Side-chain substitutions in a minibinder against Cas5

The target is the type I-B CRISPR-associated protein Cas5 from Bacillus.

Target sequence: MSANAALRVELYQQTACYKKPMAQKAKETYPLPPYSTVKGFLHYVLDANELIPMEISIQGTHEGKLFDLQTHHFYKSKEVTTMPMHVHMLKEISLIFHVRAEQSVLEQLQTALENINEAPSIGRREDLAVIENVKLVTLNERHTKEILTLKNDIYVPRYSIADRLDYMNYKGISYRLNTVYQVKQGIRTWETVQTQFFRKGEGLNSPQYMEDEDGHIVFFHAL

Starting binder sequence: MRKYYNVYIKDSEGKFYEEDAVFLKDPDDIKQYALNLGFYKAIDDKTFLGYDDDNEKLVMIFEER

Modelled complex:
């Protein structure tokens, strides 16, 4: 299998909320779906019987945020508790995933996405996603001594950032994102990756990165 | 109608781990919650299969309180 091939998946959502853990009083959203959510989606589409090795890049844009106050009912052993909760949603979302895996996996994924019978959800169940394009693309390794201007909002794993100033001076937003569930020595936890979120138009100093044949900048994390 | 669920993980050795309880609608929201955490294969409407980083089977189970 060529390490230079990837499947690019382009999706649109009218609204979405990509949930943060432990947000009990507000449903805050990540600015892009976290790795665990995208992993779950891809494995669902593949109907996988194991954790399939893959690398994932997540980027996109959105037109803004909505803040909605919703009434929530909490059921406890004794009584129902009602409290208002703020729901944060993104609107008019364009997502681009790049997936690198064994060629047979990419072809399976392409076929499954092209033949999907009903709109999937990413985020909440009502956050329906429209598959707009699925394309096998060629990747090229790139390195620049100049500033690379990012073309979309994107997650970049911290280990992929060449210049520490790109995250030490409050550049971007730092997230510790869940990837894969673990059970080690009787202790359950999530594997996480320290990730920097950058907005479209932000620059990275002297990065080494991947670029697809259509000019999309790609930073993978292996799952 | 939104409901409160206890969430458990069962590992490949049969050991149970109790997760935080969640407030979700019935099966439609349960499936999506499990999917977002990597438990993407439904066994039934409250039981979902996933795999850990060592490729061992894990089962996420929702129990209505």
């Amino acid at each position: 299998m060529s390490a230079n091939a990837a499947l690019r998946v382009e999706l649109y959502q009218q609204t979405a909320c990509y949930k943060k853990p432990m947000a009990q009083k507000a449903k805050e959203t990540y600015p892009l779906p976290p790795y665990s959510t995208v992993k779950g989606f891809l494995h669902y589409v593949l109907d996988a019987n194991e954790l399939i090795p893959m690398e994932i890049s997540i980027q996109g844009t959105h037109e803004g945020k909505l803040f909605d106050l919703q009434t929530h009912h909490f059921y406890k052993s004794k009584e129902v508790t009602t409290m208002p909760m703020h729901v944060h949603m993104l609107k008019e979302i364009s997502l681009i995933f790049h997936v690198r895996a064994e060629q047979s996996v990419l072809e399976q994924l392409q076929t499954a996405l092209e033949n999907i019978n009903e709109a999937p959800s990413i985020g909440r169940r009502e956050d329906l996603a429209v598959i707009e394009n699925v394309k096998l693309v060629t990747l090229n390794e790139r390195h620049t001594k100049e500033i690379l201007t990012l073309k979309n909002d994107i997650y970049v794993p911290r280990y992929s950032i060449a210049d520490r100033l790109d995250y030490m001076n409050y550049k971007g937003i730092s997230y510790r994102l869940n990837t894969v569930y673990q059970v080690k020595q009787g202790i359950r936890t999530w594997e996480t990756v320290q990730t920097q979120f950058f907005r479209k138009g932000e620059g990275l100093n002297s990065p080494q990165y991947m670029e697809d044949e259509d000019g999309h900048i790609v930073f993978f994390h292996a799952l | 109608m939104r409901k409160y669920y206890n969430v458990y993980i069962k590992d490949s050795e049969g050991k149970f781990y109790e997760e935080d309880a969640v407030f979700l609608k019935d099966p439609d929201d349960i499936k999506q919650y499990a999917l977002n955490l990597g438990f993407y294969k439904a066994i039934d409407d409250k039981t979902f299969l996933g795999y850990d980083d060592d490729n061992e089977k894990l089962v996420m189970i929702f129990e209505e309180r």

All structures and outcomes here come from computation, and none has been measured by experiment.

The first candidate changes binder tyrosine 4 to leucine, leucine 37 to phenylalanine and tyrosine 51 to phenylalanine. On the target, the original residues touch Tyr75, Trp190 and the Asn49 to Leu51 loop, respectively. How would these substitutions change engagement?

Result: Predicted engagement strengthens greatly, making this the current lead. Binder Phe37 reaches target Pro21, Met22 and Tyr181 as well as Trp190, while Phe51 stays on its loop without the hydrogen bond to target Asn49. Leu4 keeps the old contact. More nonpolar burial may help, though no single substitution can be credited.

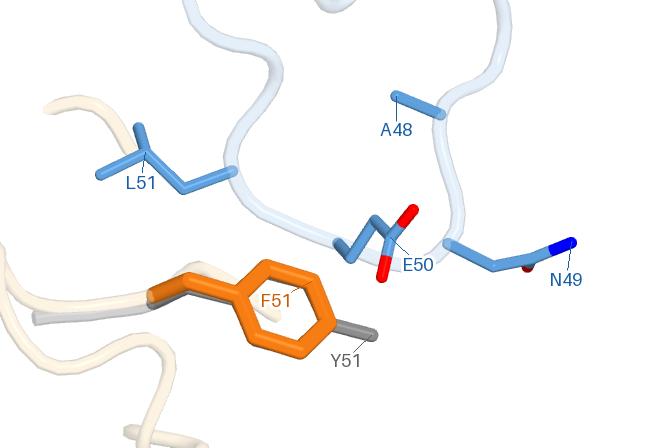
Tyrosine 51 to phenylalanine beside target Asn49 to Leu51, with the old side chain gray, the new one orange and target residues blue. These views use one predicted model apiece and draw its polar contacts as dashes; some don't hold up in repeat predictions, and the text doesn't count them.

Binder Tyr17 lies against target Val183, Gly186 and Arg188, and Phe51 covers the target's Asn49 loop. Does changing tyrosine 17 to glutamine and phenylalanine 51 to threonine make a poorer binder than the current lead?

Result: Yes, a far poorer one is predicted, with no reliable placement on the target. Losing both rings probably removes too much packing surface.

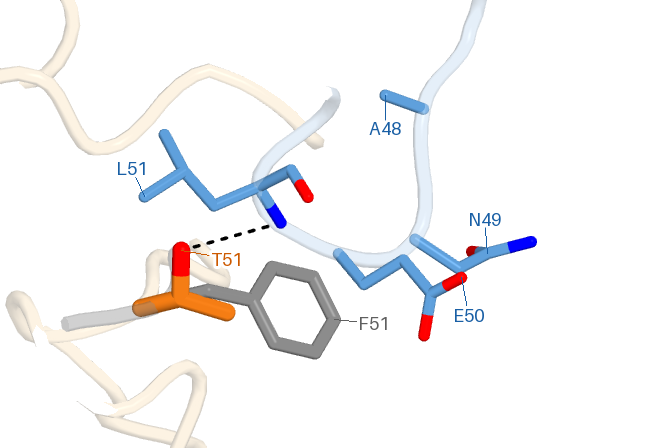
Phenylalanine 51 to threonine beside target Ala48 to Leu51.

Suppose we could order phenylalanine 23 to lysine, phenylalanine 51 to glutamate and aspartate 53 to lysine. Binder Phe23 touches target His73, Phe74 and Val80, Phe51 covers its loop, and Asp53 pairs with target Lys184 near Glu191. Would binding be better or worse?

Result: Worse; predicted binding drops. Lys23 finds no stable partner, Glu51 hydrogen bonds to the target loop's backbone, and Lys53 meets target Glu191. Replacing aromatic rings with charges is the likely cost.

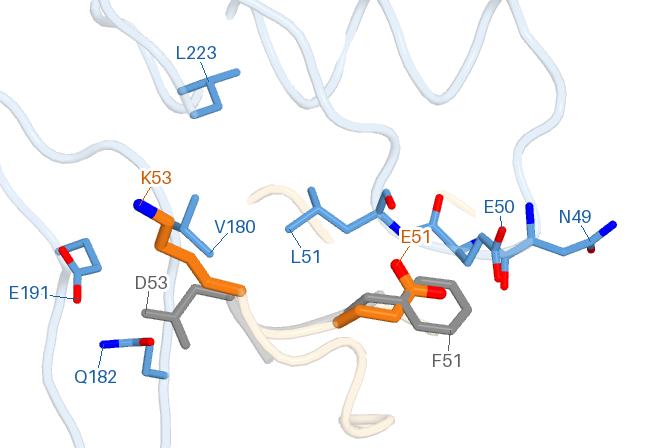
Phenylalanine 51 to glutamate and aspartate 53 to lysine, near target Glu50, Leu51 and Glu191.

Now pair aspartate 53 to lysine with arginine 65 to isoleucine. Both sit in binder loops, Asp53 by target Lys184 and Glu191, and Arg65 hydrogen bonded to target Tyr75. Is this a downgrade?

Result: No, a predicted upgrade, and it becomes the current lead. Lys53 rests against target Glu191 and Ile65 against target Tyr75. Relieving repulsion between two acids plausibly outweighs the lost salt bridges to target Lys184, although Ile65 may contribute.

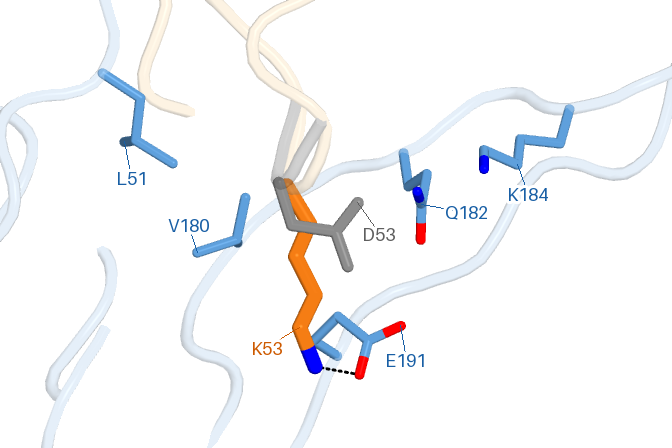
Aspartate 53 to lysine among target Gln182, Lys184 and Glu191.

Binder Tyr40 nestles against target His43, Tyr44 and Ala48, while Phe23 touches target His73 and Val80, and Phe51 the target's Asn49 loop. What would phenylalanine 23 to proline, tyrosine 40 to isoleucine and phenylalanine 51 to tyrosine do to engagement?

Result: Modelled engagement weakens sharply, leaving no dependable complex. The starting design accommodates Tyr51, so suspicion falls on proline disrupting a strand and on the missing ring at 40.

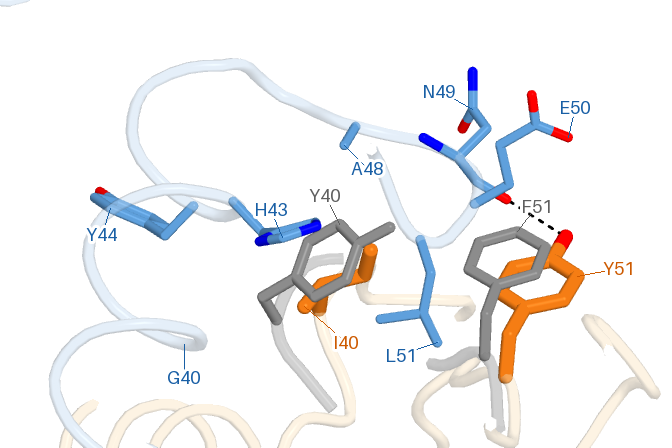
Phenylalanine 51 to tyrosine and tyrosine 40 to isoleucine, near target His43, Tyr44 and Asn49.

Binder Arg2 only grazes target Thr71 and His73, and Asp28, in the helix, leans on target Arg125. Is a candidate with arginine 2 to tyrosine and aspartate 28 to glutamate a poorer binder?

Result: Yes, it is predicted to be poorer. Tyr2 gains packing and backbone hydrogen bonds along target His72 to Tyr75, and Glu28 retains the arginine contact. However, binder Tyr17 leaves target Val183 and Gly186, suggesting that a gain at one edge costs contact elsewhere.

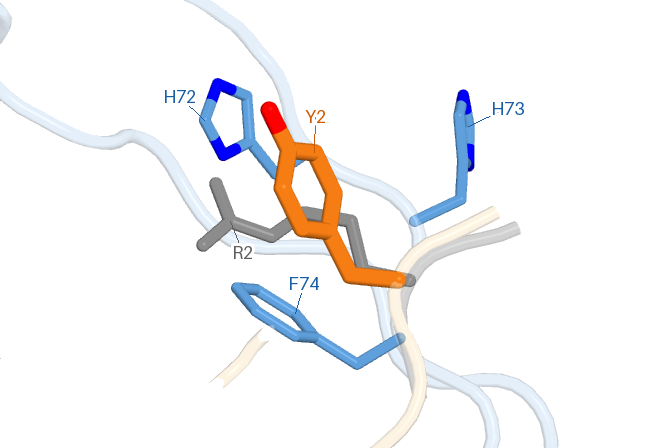
Arginine 2 to tyrosine near target His72 to Phe74, with the old binder overlaid on the new pose.

Consider ordering arginine 2 to aspartate with leucine 58 to phenylalanine. Arg2 is peripheral, whereas Leu58 extends from a strand onto target Tyr181 and Val183. Should we expect better or worse binding?

Result: Worse; computed binding falls. Asp2 makes no lasting contact. Phe58 keeps both partners, but hydrogen bonds from binder Glu18 and Glu19 to target Arg188 and Tyr181 disappear, perhaps because the larger ring displaces its neighbours.

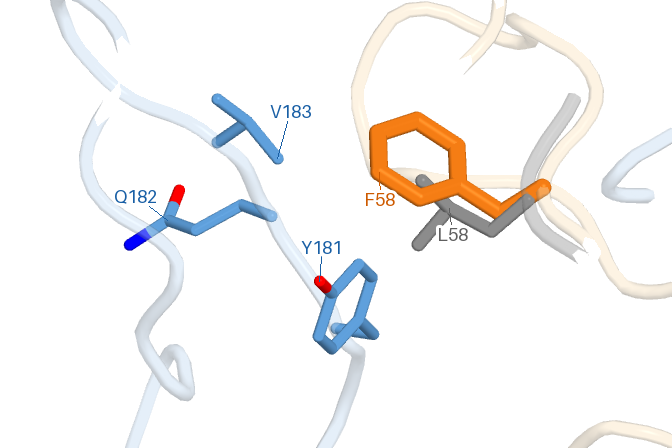
Leucine 58 to phenylalanine beside target Tyr181 to Val183.

Next come leucine 35 to aspartate, tyrosine 40 to leucine and asparagine 55 to aspartate. Binder Leu35 and Tyr40 share the target helix around Tyr44, and Asn55 hydrogen bonds to target Glu50 and Leu51. Should this count as a downgrade?

Result: Yes, a large predicted downgrade, with no trustworthy binding geometry. Possible causes are a charge on a nonpolar patch, a lost ring and an acid facing target Glu50.

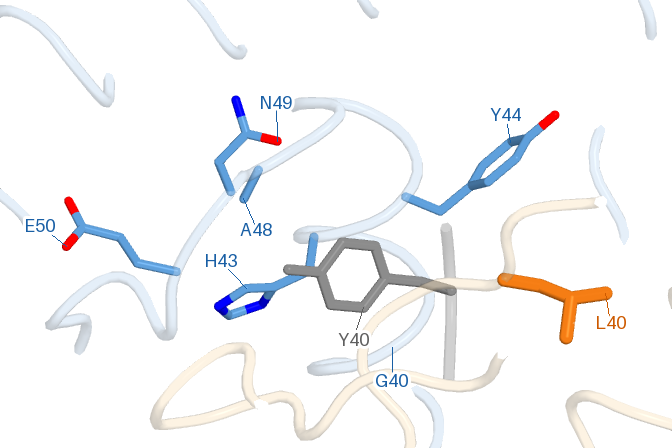
Tyrosine 40 to leucine, overlaid on the earlier pose near target His43, Tyr44 and Ala48.

Binder Glu18 makes a backbone hydrogen bond to target Arg188, Asp29 pairs with target Arg125, and Asp52 touches target Gln182. How would glutamate 18 to tryptophan, aspartate 29 to tyrosine and aspartate 52 to valine alter engagement?

Result: Predicted engagement is essentially unchanged, so the current lead stays. Trp18 and Val52 merely brush the target. Tyr29 lies against target Arg125, and binder Asp28 takes over the salt bridge, which may compensate.

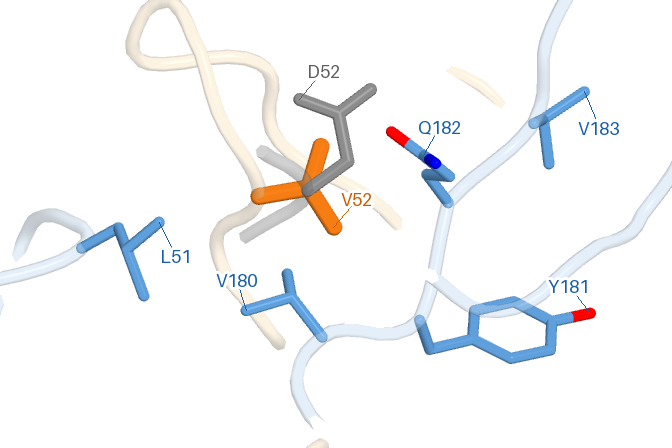
Aspartate 52 to valine near target Leu51 and Val180 to Val183.

Take tyrosine 17 to phenylalanine, lysine 31 to histidine and tyrosine 40 to glycine. Binder Tyr17 reaches target Val183, Gly186 and Arg188, while Lys31 hydrogen bonds to target Tyr44, which Tyr40 also touches. Is this candidate poorer?

Result: Yes, far poorer by prediction. Phe17 loses the arginine contact, His31 loses the hydrogen bond, and Gly40 scarcely reaches the target. Removing the whole side chain at 40 probably matters most.

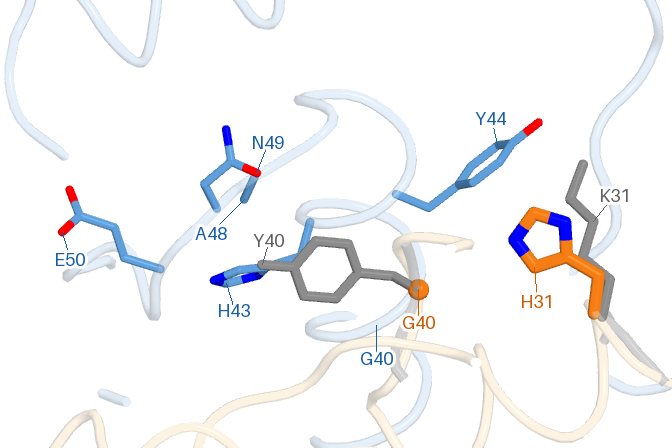
Tyrosine 40 to glycine and lysine 31 to histidine, near target His43, Tyr44 and Ala48.

What if we order just tyrosine 40 to leucine and asparagine 55 to aspartate, replacing the ring against target Tyr44 and the amide bonded to target Glu50? Would it bind better or worse than the current lead?

Result: Much worse in the prediction, which finds no convincing arrangement. This pair is therefore damaging even with binder Leu35 intact, though their separate shares remain unknown.

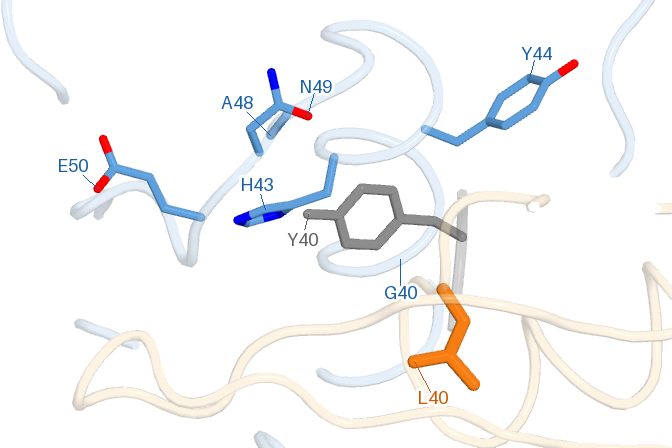
Tyrosine 40 to leucine, superimposed on the earlier pose beside target His43, Tyr44 and Glu50.

Binder Phe37 contacts target Pro21, Met22, Tyr181 and Trp190. Glu18 bonds to target Arg188, and Leu58 touches target Tyr181 and Val183. Would glutamate 18 to alanine, phenylalanine 37 to tryptophan and leucine 58 to alanine be a downgrade?

Result: Yes, a computed downgrade. Neither alanine holds a contact, and Trp37 keeps every partner except target Tyr181. Thinner packing around that tyrosine may be responsible.

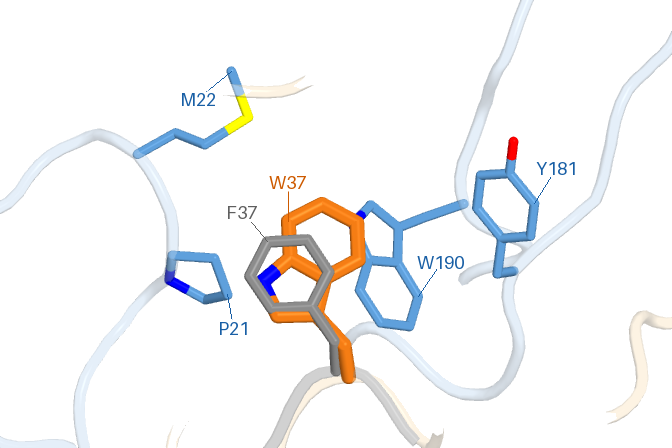
Phenylalanine 37 to tryptophan among target Pro21, Met22, Tyr181 and Trp190.

Now change tyrosine 17 to leucine, phenylalanine 23 to alanine and phenylalanine 37 to leucine. These rings sit on target patches around Val183, His73 and Trp190, respectively. How does engagement respond?

Result: Predicted engagement strengthens, and this becomes the current lead. Leu17 retains target Val183 and Gly186, Ala23 has no lasting partner, and Leu37 touches target Pro21 while its backbone bonds to target Arg188. Binder Glu18 gains a salt bridge to that arginine, and Gly38 a backbone hydrogen bond to target Tyr181. Smaller side chains may let the binder settle closer.

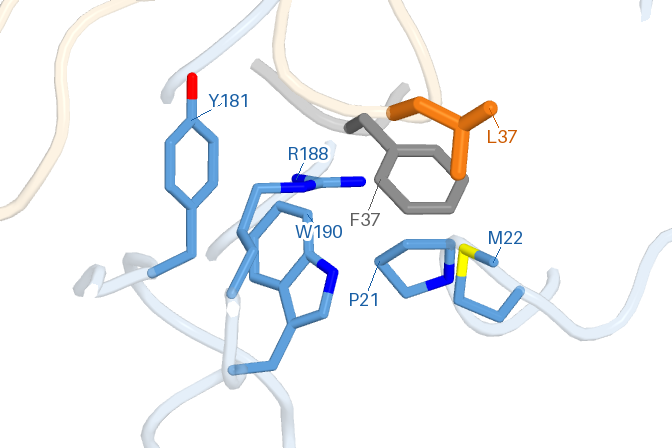
Phenylalanine 37 to leucine near target Pro21, Arg188 and Trp190.

Binder Glu18 now pairs with target Arg188, and Phe51 both covers the target's Asn49 loop and bonds through its backbone to target Tyr181. Do glutamate 18 to lysine and phenylalanine 51 to arginine give a poorer binder?

Result: Yes, a much poorer one is predicted, docked differently. Lys18 lands on target Trp190 and Arg51 has no settled contact. Charge reversal and lost aromatic packing probably both contribute.

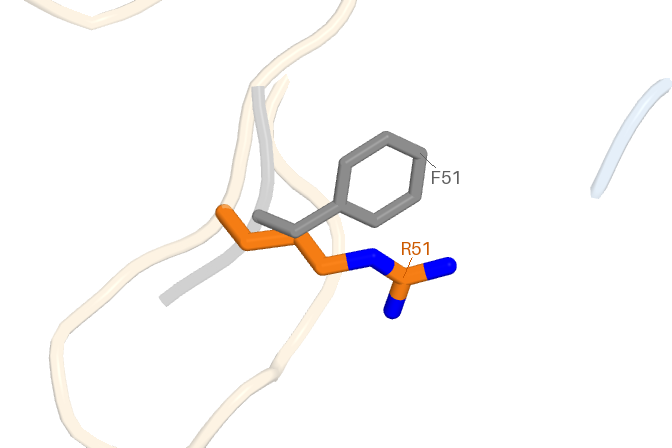
Phenylalanine 51 to arginine, with the old binder overlaid on the new pose.

Another possible order combines leucine 37 to tryptophan, phenylalanine 51 to methionine and aspartate 52 to asparagine. On the target, the existing residues meet Pro21, the Asn49 loop and Tyr181 to Val183, respectively. Is binding better or worse?

Result: Worse; expected binding drops steeply. Trp37 gains contacts and Asn52 stays on the target strand, but Met51 misses target Leu51, binder Leu17 loses its packing, and Gly38 loses its hydrogen bond. The bulky tryptophan may wedge the surfaces apart.

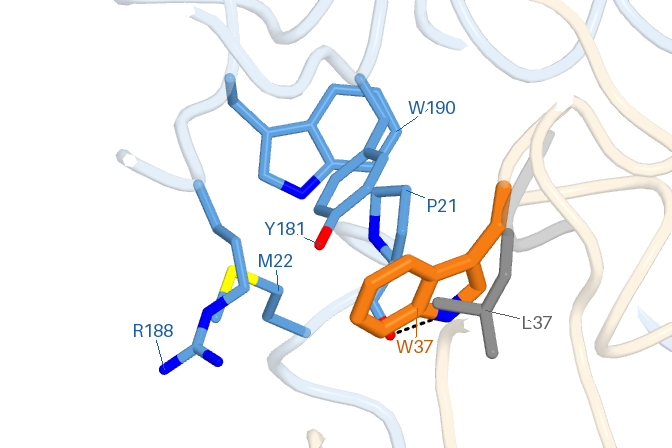
Leucine 37 to tryptophan among target Pro21, Met22, Tyr181 and Trp190.

Binder Ile9 skims target Arg188, Asn36 hydrogen bonds to the backbone of target Gly123, and Leu37 meets target Pro21. Are isoleucine 9 to aspartate, asparagine 36 to glutamine and leucine 37 to methionine a downgrade?

Result: Yes, a severe predicted downgrade, with no credible complex whose contacts could explain it. A charge at strand position 9 might disturb the binder's fold, or glutamine might overshoot the hydrogen bond.

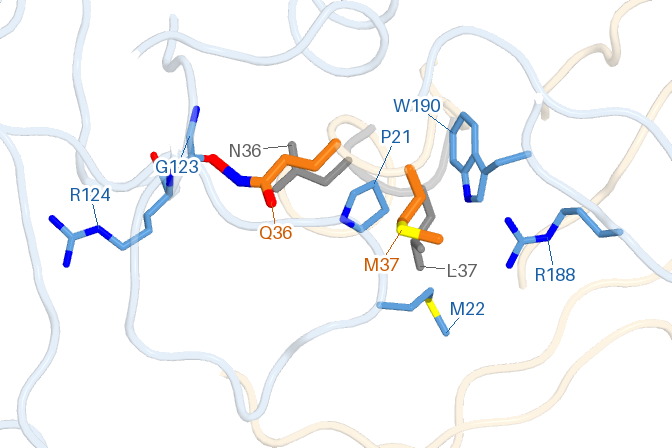
Leucine 37 to methionine and asparagine 36 to glutamine, near target Pro21, Gly123 and Arg188.

The best design overall carries Leu4, Leu17, Ala23, Phe51, Lys53 and Ile65, with position 37 back at leucine. It is predicted to bind far better than the start.

Final sequence: MRKLYNVYIKDSEGKFLEEDAVALKDPDDIKQYALNLGFYKAIDDKTFLGFDKDNEKLVMIFEEI

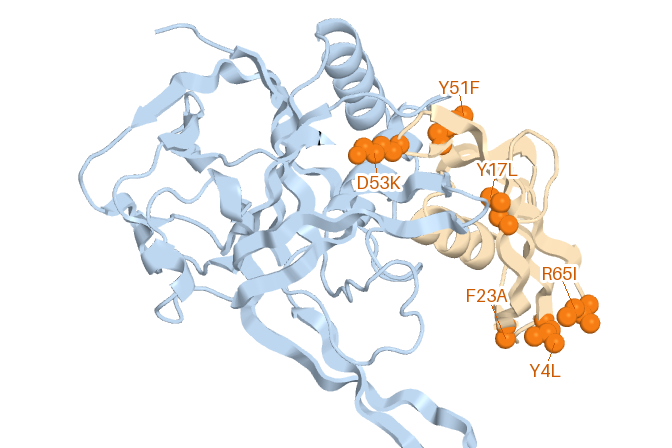
The final complex, with the target pale blue, the binder pale orange and side chains that differ from the start as orange spheres.

The predictions favor aromatic rings at binder Tyr40, against target His43, Tyr44 and Ala48, and at Phe51, against target Asn49 to Leu51, supported by binder Leu35 and Asn55. They favor moderately sized leucines at binder positions 17, 37 and 58, around target Pro21, Tyr181 and Val183. The favored design also matches charges, with binder Lys53 facing target Glu191, Glu18 facing target Arg188, and a helix acid facing target Arg125. Binder Gln32 and Asn36 supply amides to the backbone of target Gly123.

Because the substitutions come in groups, each positional preference is an inference. With that caution, the predictions argue against removing the rings at binder positions 40 and 51, placing tryptophan at 37 or phenylalanine at 58, and setting like charges opposite one another. Extra contacts from a large side chain appear to help little when they loosen the fit elsewhere.